Scientist: The binder covers a patch of loop and neighbouring helix on Bm3989, a protein from Brugia. The target sequence, possibly just one domain, is: MTLYAIQKSSTSINLGITTKHICAICGDRASGKHYGVYSCEGCKGFFKRTVRKDLIYLCRENRNCIIDKRQRNRCQYCRYHKCQSMGMKREGHFL

The starting antibody Fv is: VH: QVQLQQWGAGLLKPSETLSLTCGVYGESLSRHAWSWVRQPPGKRLEWIGEINSRGYALYHPSLKSRVTISLDMSKNQFSLNLTSVTAADTAVYFCARITSRYYGAIDPWGQGTLVTVSS VL: DIQMTQSPSFVSASVGDRVTITCRASQGISDAVAWYQQKPGKAPKLVIYAGSNLASGVPSRFSGSGSGTEFTLTISSLQPEDFATYYCQHIYTYGSFGQGTKLEIK

Modelled complex:
């Protein structure tokens, strides 16, 4: 899918309305499928840095922090946890 | 006073699936993260993975392809499935609570279940 | 992942002795270390969390110290019930454990 679109009902398909994808990690606008998961540039870059540098994180809370577009930077542990749980994969094929 | 009690089959043949359940008493699963840790005979403790109260799991990379940790909120239980077992999976398996009360340390632990994979 | 290396692997000591066990992390982890006591045939029990804090019900003869990459567990006056294997753990991602230190009471 080369186009992002505003989601519309099936009765509007003939109007050329485009639908955008939502980041599975934080709910921001996705820029495409990255590491196997629709994700925004922020979560793409976060996962890329984490796996390339073998970074590790500490959660200062209960390991269940809410990850949304406004709070995704508050807990790197929980952000990575959600990246993994949503199916992001460490592969050498995403160039 | 929180207690973890675990159960499941302790003797498996190669290629079978290890399945263990941990019951949590005195506290809701929603308050913490929940983990499985194993200890091969005479060896160190090995963290397998954890699941948080939102159902998101994190697994050790060496086991990720074979392991599943799940919550059952209605029974206040969580479980471990490890597929395609071999003799290398022989260990005592512990369920455990990860708590921010102790800065992410583990307390308490379940009583442990020895799982032996026959040759 | 962070590797945790304990030393010594084995200690033989008398009641009343001061015993120190060391844990080294392969990279800086601040004070994010827990220490566990495990007796034969039993589950581990939390002793120290966040580097230096005693878990509930742990005797005051136990203490923890260190930060960054080097951490210690000290028992100031060894008691017979302290015979056990002791493990350190970092609490970052994948929470790995040290290989253990077996403490035997003479």
């Amino acid at each position: 899918m080369t186009l992002y679109a505003i989601q519309k009902s099936s009765t509007s398909i003939n109007l050329g309305i485009t639908t955008k994808h939502i980041c599975a990690i934080c709910g921001d606008r996705a820029s495409g499928k990255h590491y196997g998961v629709y994700s925004c540039e922020g979560c793409k870059g976060f996962f890329k840095r984490t796996v390339r540098k073998d970074l590790i994180y500490l959660c200062r809370e209960n390991r269940n922090c809410i990850i949304d577009k406004r709070q995704r930077n508050r807990c790197q542990y929980c952000r990575y946890h959600k990246c993994q749980s949503m199916g992001m994969k460490r592969e050498g094929h995403f160039l | 006073q929180v207690q973890l009690q675990q159960w499941g089959a302790g003797l498996l043949k190669p290629s079978e699936t290890l399945s263990l359940t941990c019951g949590v008493y005195g506290e809701s699963l929603s308050r913490h993260a929940w983990s499985w840790v194993r200890q091969p005979p005479g060896k160190r403790l090995e963290w397998i993975g954890e699941i948080n109260s939102r159902g998101y799991a994190l697994y050790h990379p060496s086991l990720k392809s074979r392991v599943t940790i799940s919550l059952d909120m209605s029974k206040n239980q969580f479980s471990l499935n490890l597929t395609s077992v071999t003799a290398a999976d022989t260990a005592v398996y512990f369920c455990a609570r990860i708590t921010s009360r102790y800065y992410g340390a583990i307390d308490p632990w379940g009583q442990g279940t020895l799982v032996t994979v026959s040759s | 992942d962070i590797q945790m290396t304990q030393s010594p692997s084995f200690v033989s000591a008398s009641v009343g002795d001061r015993v120190t066990i060391t844990c080294r992390a392969s990279q800086g982890i601040s004070d994010a270390v827990a220490w566990y006591q495990q007796k034969p045939g039993k589950a581990p029990k939390l002793v120290i969390y966040a580097g230096s804090n005693l878990a509930s019900g742990v005797p005051s003869r136990f203490s923890g110290s260190g930060s960054g990459t080097e951490f210690t567990l000290t028992i100031s006056s060894l008691q017979p019930e302290d015979f056990a294997t002791y493990y350190c753990q970092h609490i970052y991602t994948y929470g790995s454990f040290g290989q253990g230190t077996k403490l035997e009471i003479k």

What does that surface offer?

Colleague: The loop runs from hydrophobic I56, Y57 and L58 into a polar stretch around R63, while the helix presents Y77, Y80, H81, Q84 and S85. Target residues have no prefix, H: and L: mark the heavy and light chains, and numbering is sequential along each. Every structure and binding outcome here is a prediction, with no affinity measurement behind it.

Scientist: What happens with H:E50D+H:N52Y+H:S100R?

Colleague: It is predicted to bind far worse, with no reliable placement. Originally, in CDR-H2, H:E50 forms a salt bridge with R63 and H:N52 hydrogen-bonds to its backbone, while H:S100 in CDR-H3 bonds to N62. Aspartate may fall short, or the larger residues may crowd the loop. The starting sequence remains the working design.

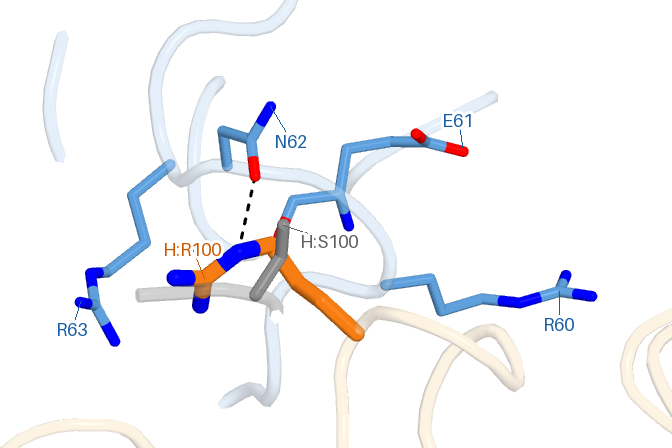
H:S100R near target R60, E61, N62 and R63, with the old side chain gray, the new one orange and the target blue. These views use one predicted model apiece and draw its polar contacts as dashes; the text goes by what most predictions agree on, which may be fewer bonds.

Scientist: And H:L58F+L:A32P?

Colleague: That is expected to hurt badly, and the pose becomes uncertain. H:L58 in CDR-H2 lies against Y80, H81 and Q84, and L:A32 in CDR-L1 against target L58. A rigid ring may not fit the helix, or proline may distort the light-chain loop.

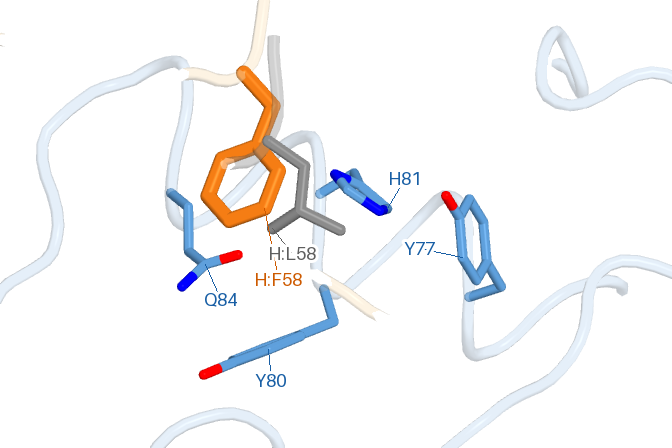
H:L58F beside target Y77, Y80, H81 and Q84.

Scientist: How about H:S100D+H:Y103F+L:T93I?

Colleague: This design is predicted to bind worse. Aspartate gives up serine's bond to N62 and sits near E61, a like charge. In CDR-L3, isoleucine keeps threonine's contact with Y80 but loses I56 and the hydrogen bonds to Y57. Either could be costly. Neither residue at H:103, in CDR-H3, makes steady contact.

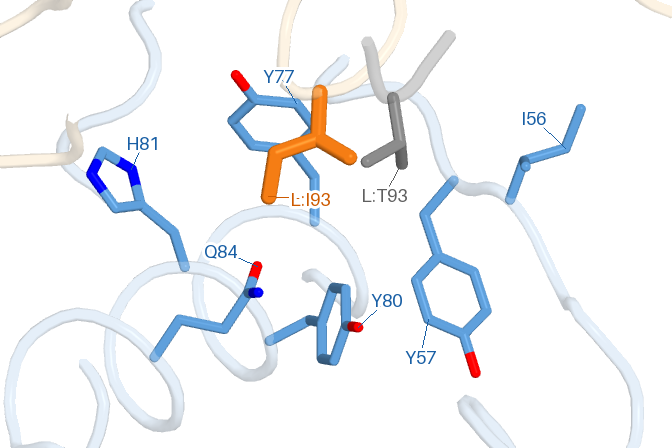
L:T93I among target I56, Y57, Y77 and Y80.

Scientist: What does H:Y102R do?

Colleague: It is expected to help, and it enters the working design. Neither side chain at this CDR-H3 position touches the target steadily, so the effect seems indirect. Neighbouring H:Y103 gains a hydrogen bond to R60 and H:R54 another to N64, although H:N52 leaves H81.

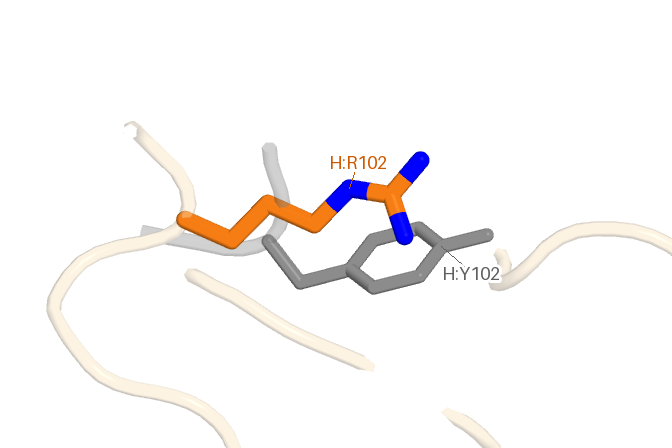
H:Y102R, with no target residue close enough to be drawn.

Scientist: What about H:E50H+H:I98P+L:A32W?

Colleague: Predicted binding is much worse, with no dependable pose. Histidine removes the negative charge paired with R63, proline replaces the CDR-H3 isoleucine resting on that arginine, and tryptophan adds bulk beside target L58. Any of these might be responsible.

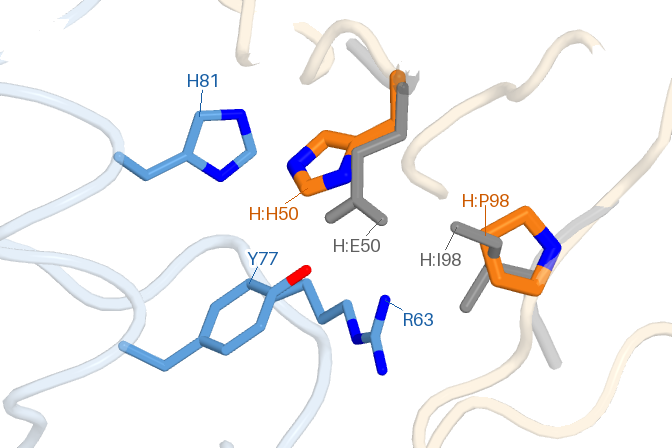
H:E50H and H:I98P laid onto the earlier pose, near target R63, Y77 and H81.

Scientist: And H:E50S+H:Y56F?

Colleague: The pair is expected to hurt greatly, leaving the placement unresolved. Serine cannot supply the salt bridge to R63, while phenylalanine keeps the CDR-H2 ring that covers K82, S85 and M86, minus its hydroxyl. I suspect the lost charge, though it is not changed alone.

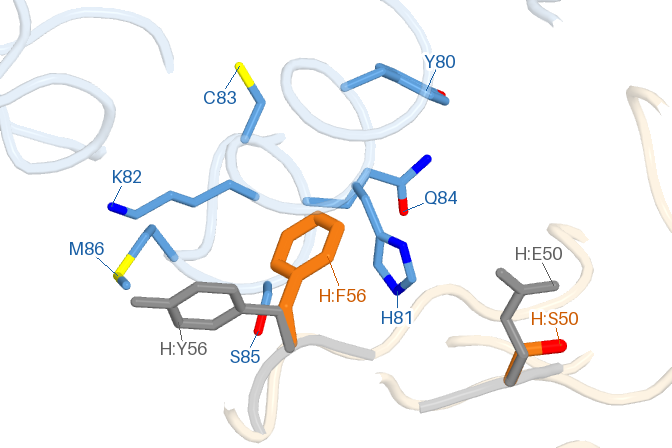
H:E50S and H:Y56F laid onto the earlier pose, by target H81, K82, S85 and M86.

Scientist: How does H:Y56K+H:A57I+L:Y92P fare?

Colleague: It is predicted to bind far worse and finds no convincing pose. Lysine puts a positive charge where a ring meets K82, and isoleucine enlarges a residue whose backbone bonds to S85. Proline removes the CDR-L3 ring lying across I56, Y57 and L58. Losing both aromatic surfaces is a plausible cause.

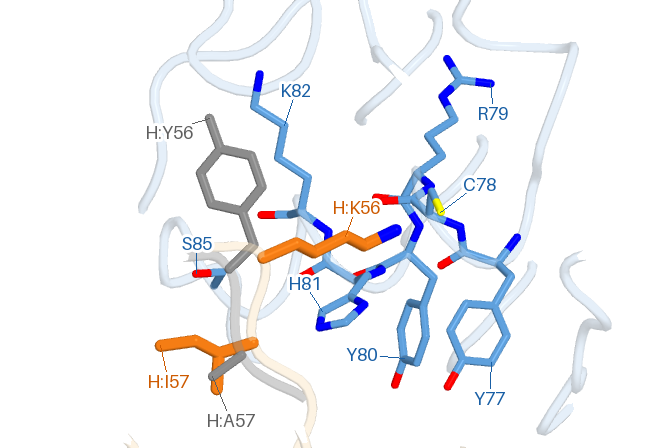
H:Y56K and H:A57I laid onto the earlier pose, near target H81, K82 and S85.

Scientist: What about H:Y103H?

Colleague: Predicted binding is essentially unchanged, so the working design keeps tyrosine. Histidine loses the contact with target L58 and the bond to R60, while H:N52 regains H81. Those tyrosine contacts seem dispensable or compensated here.

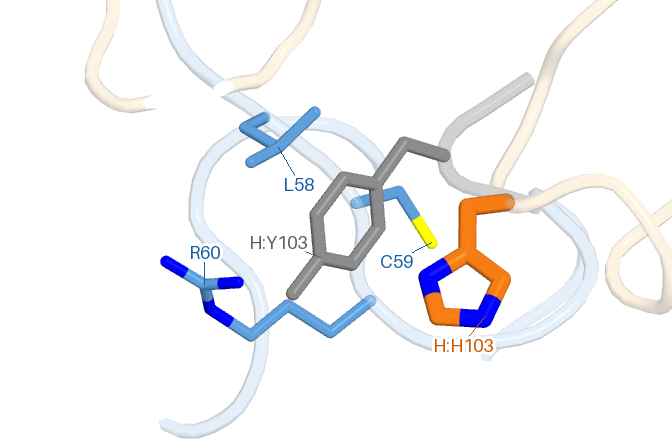
H:Y103H beside target L58, C59 and R60.

Scientist: And H:S53Y+H:R54T, in CDR-H2?

Colleague: Together they are expected to hurt. Tyrosine leans on N64 without serine's hydrogen bond, and threonine loses arginine's bonds to N64 and its reach to I66. This edge of the site seems to suit polar partners that reach N64.

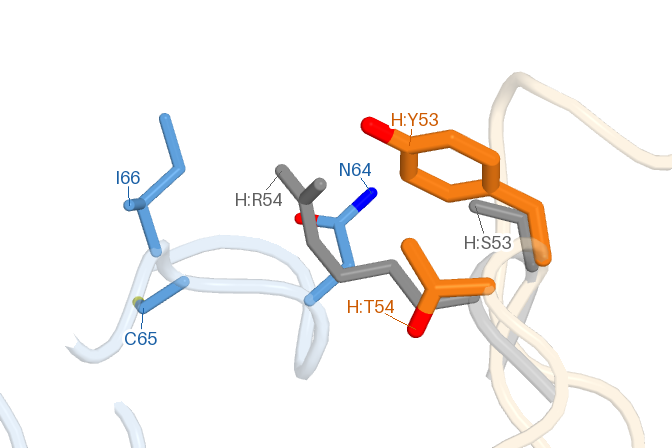
H:S53Y and H:R54T near target N64, C65 and I66.

Scientist: What comes of L:Y92R+L:T93A?

Colleague: The design is predicted to bind worse. Arginine still touches Y57 and L58 but trades packing against I56 for a bond to its backbone. Alanine keeps the backbone pairing with Y57 and meets Y77, yet loses I56, Y80 and threonine's side-chain bond. Thinner hydrophobic cover may explain it.

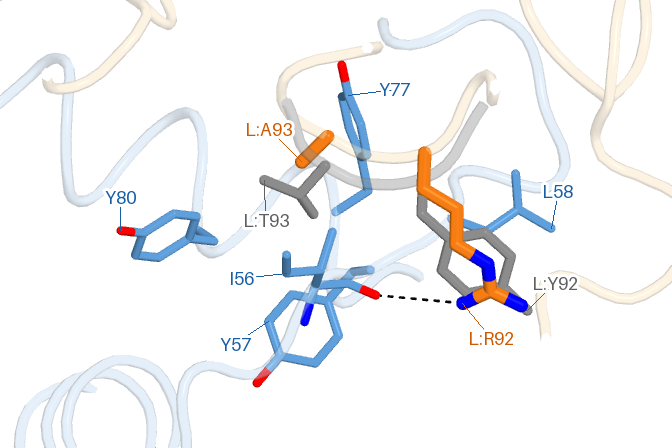
L:Y92R and L:T93A by target I56, Y57, L58, Y77 and Y80.

Scientist: And H:I98R?

Colleague: This mutation alone is expected to hurt severely, and no pose is trustworthy. Isoleucine offers R63 an uncharged surface to rest on. Arginine probably brings repulsion and crowding, and might compete for H:E50.

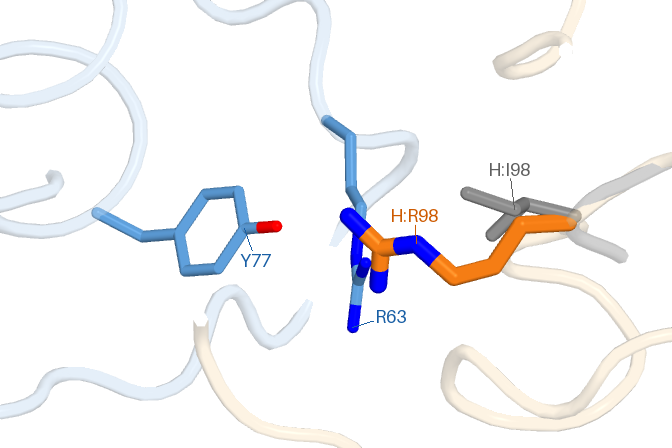
H:I98R laid onto the earlier pose, near target R63 and Y77.

Scientist: How about H:A57I+H:Y103G?

Colleague: Worse binding is predicted. Isoleucine keeps the backbone bond to S85, but adjacent H:Y56 slips off S85 and M86. Glycine gives up target L58 and R60, and bonds to R63 through its backbone. Since histidine loses the same tyrosine contacts at no apparent cost, I suspect the shift along the helix or glycine's flexibility.

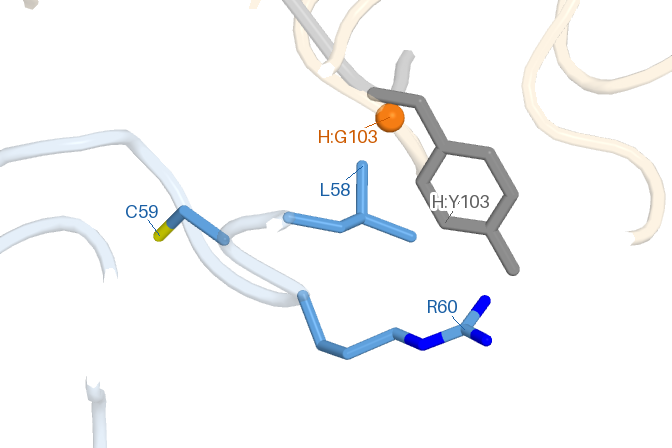
H:Y103G near target L58, C59 and R60.

Scientist: What does H:N52T+H:A57P+L:I91L give?

Colleague: It is predicted to bind better and becomes the working design. Threonine drops asparagine's bond to the R63 backbone, keeps N64 and picks up H81. Proline rests on S85 in place of alanine's backbone bond, perhaps stiffening CDR-H2. Leucine in CDR-L3 loses a backbone bond to R63 and only grazes the target. Closer fit to the helix may outweigh the lost bonds, but the credit cannot be divided from this design.

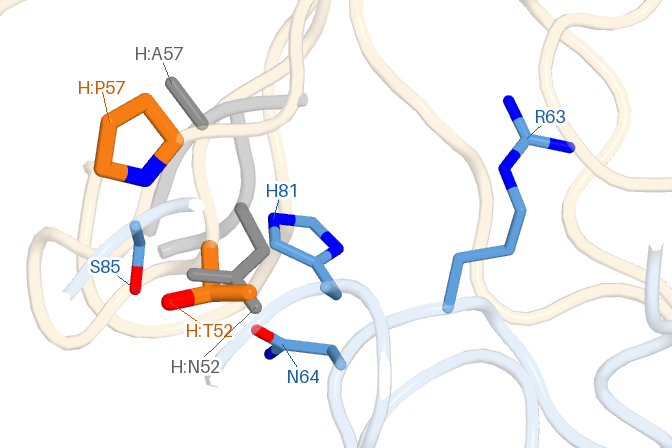
H:N52T and H:A57P by target R63, N64, H81 and S85.

Scientist: And H:Y103M+H:G104W+L:Q27I?

Colleague: That combination is expected to hurt. In the working design, H:Y103 now lies on target L58 and R60, its backbone bonds to E61 and R63, and H:G104 also bonds to R63. Methionine makes no steady contact, and tryptophan moves to L58 and C59, so bulk may displace CDR-H3. In CDR-L1, L:Q27I loses only a faint touch on I56.

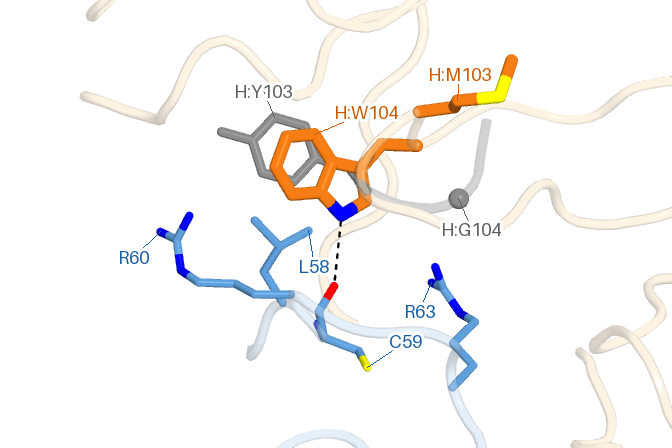
H:Y103M and H:G104W near target L58, C59, R60 and R63, with the old binder laid onto the new pose.

Scientist: What about H:H32R+H:L58M?

Colleague: These are expected to help, and both join the working design. Arginine in CDR-H1 just brushes N64, as histidine does, and methionine meets the same Y77, H81 and Q84 as leucine. Its flexible chain may fit the helix better, but the contacts do not explain the gain.

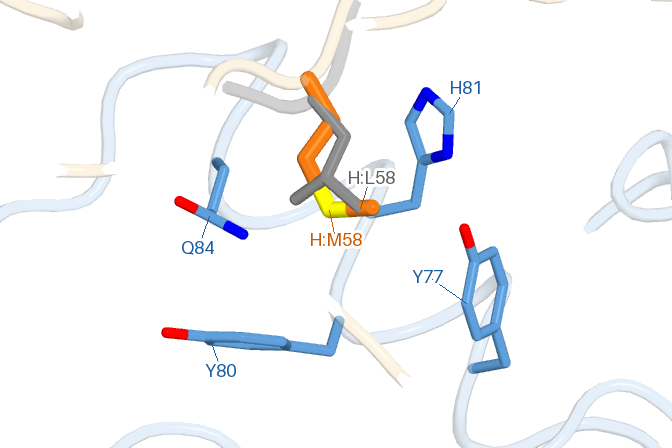
H:L58M against target Y77, Y80, H81 and Q84.

Scientist: What happens with H:T52N?

Colleague: Restoring asparagine is predicted to make binding worse. It touches N64 instead of H81, while H:E50 loses packing against R63 and H:A33 leaves N64. This isolates threonine as the preferred residue in this setting, perhaps because its compact branch suits H81.

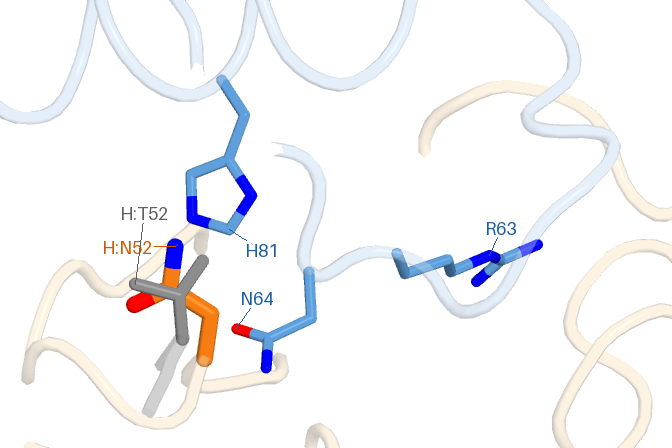
H:T52N near target R63, N64 and H81.

Scientist: And H:R54I+L:Y92V?

Colleague: The design is predicted to bind far worse. Isoleucine loses I66 and only skims N64 and C65, while valine retains I56 and L58 but misses Y57. Packing also fades between H:E50 and R63 and between H:Y56 and S85. Shorter side chains at opposite edges may loosen the whole interface.

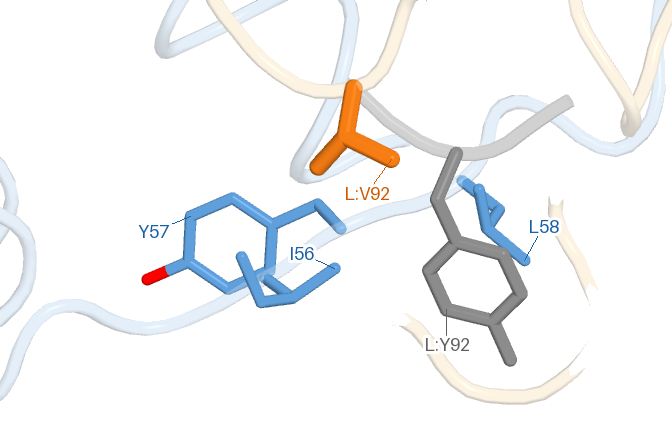
L:Y92V beside target I56, Y57 and L58.

Scientist: Which design comes out best overall?

Colleague: The one carrying H:H32R+H:N52T+H:A57P+H:L58M+H:Y102R+L:I91L. It is predicted to bind far better than the start, with a confidently modelled interface. Its sequence is: VH: QVQLQQWGAGLLKPSETLSLTCGVYGESLSRRAWSWVRQPPGKRLEWIGEITSRGYPMYHPSLKSRVTISLDMSKNQFSLNLTSVTAADTAVYFCARITSRRYGAIDPWGQGTLVTVSS VL: DIQMTQSPSFVSASVGDRVTITCRASQGISDAVAWYQQKPGKAPKLVIYAGSNLASGVPSRFSGSGSGTEFTLTISSLQPEDFATYYCQHLYTYGSFGQGTKLEIK

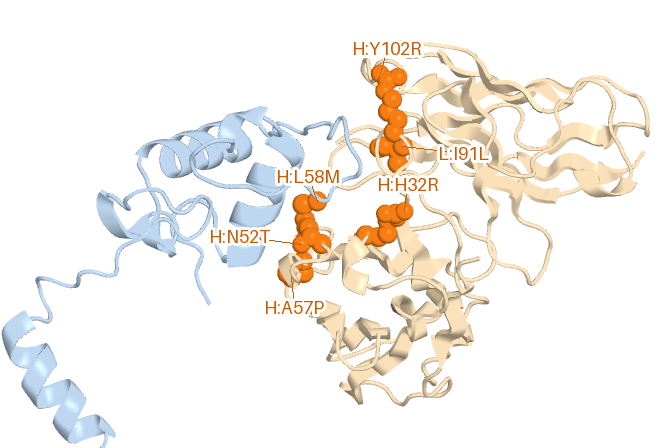
The whole final complex, with the target pale blue, the binder pale orange and side chains that differ from the start as orange spheres.

Scientist: So what does this target want from a binder?

Colleague: The predictions favor surrounding R63 with glutamate at H:50, uncharged isoleucine at H:98, and backbone bonds from H:Y103 and a small H:G104. Along the helix they favor compact H:T52, aromatic H:Y56, H:P57 and flexible H:M58. The I56 to L58 stretch suits a broad ring at L:92 and a hydrogen-bonding threonine at L:93, while N64 and I66 suit H:S53 and the long H:R54. Arginine at H:102 is expected to help without steady contact.

The clearest things to avoid are arginine at H:98 and a return to asparagine at H:52. The predictions also disfavor replacing H:E50, shortening H:R54 or L:Y92, placing an acid near E61 and adding bulk at H:104, though those warnings come from combined mutations and are less certain.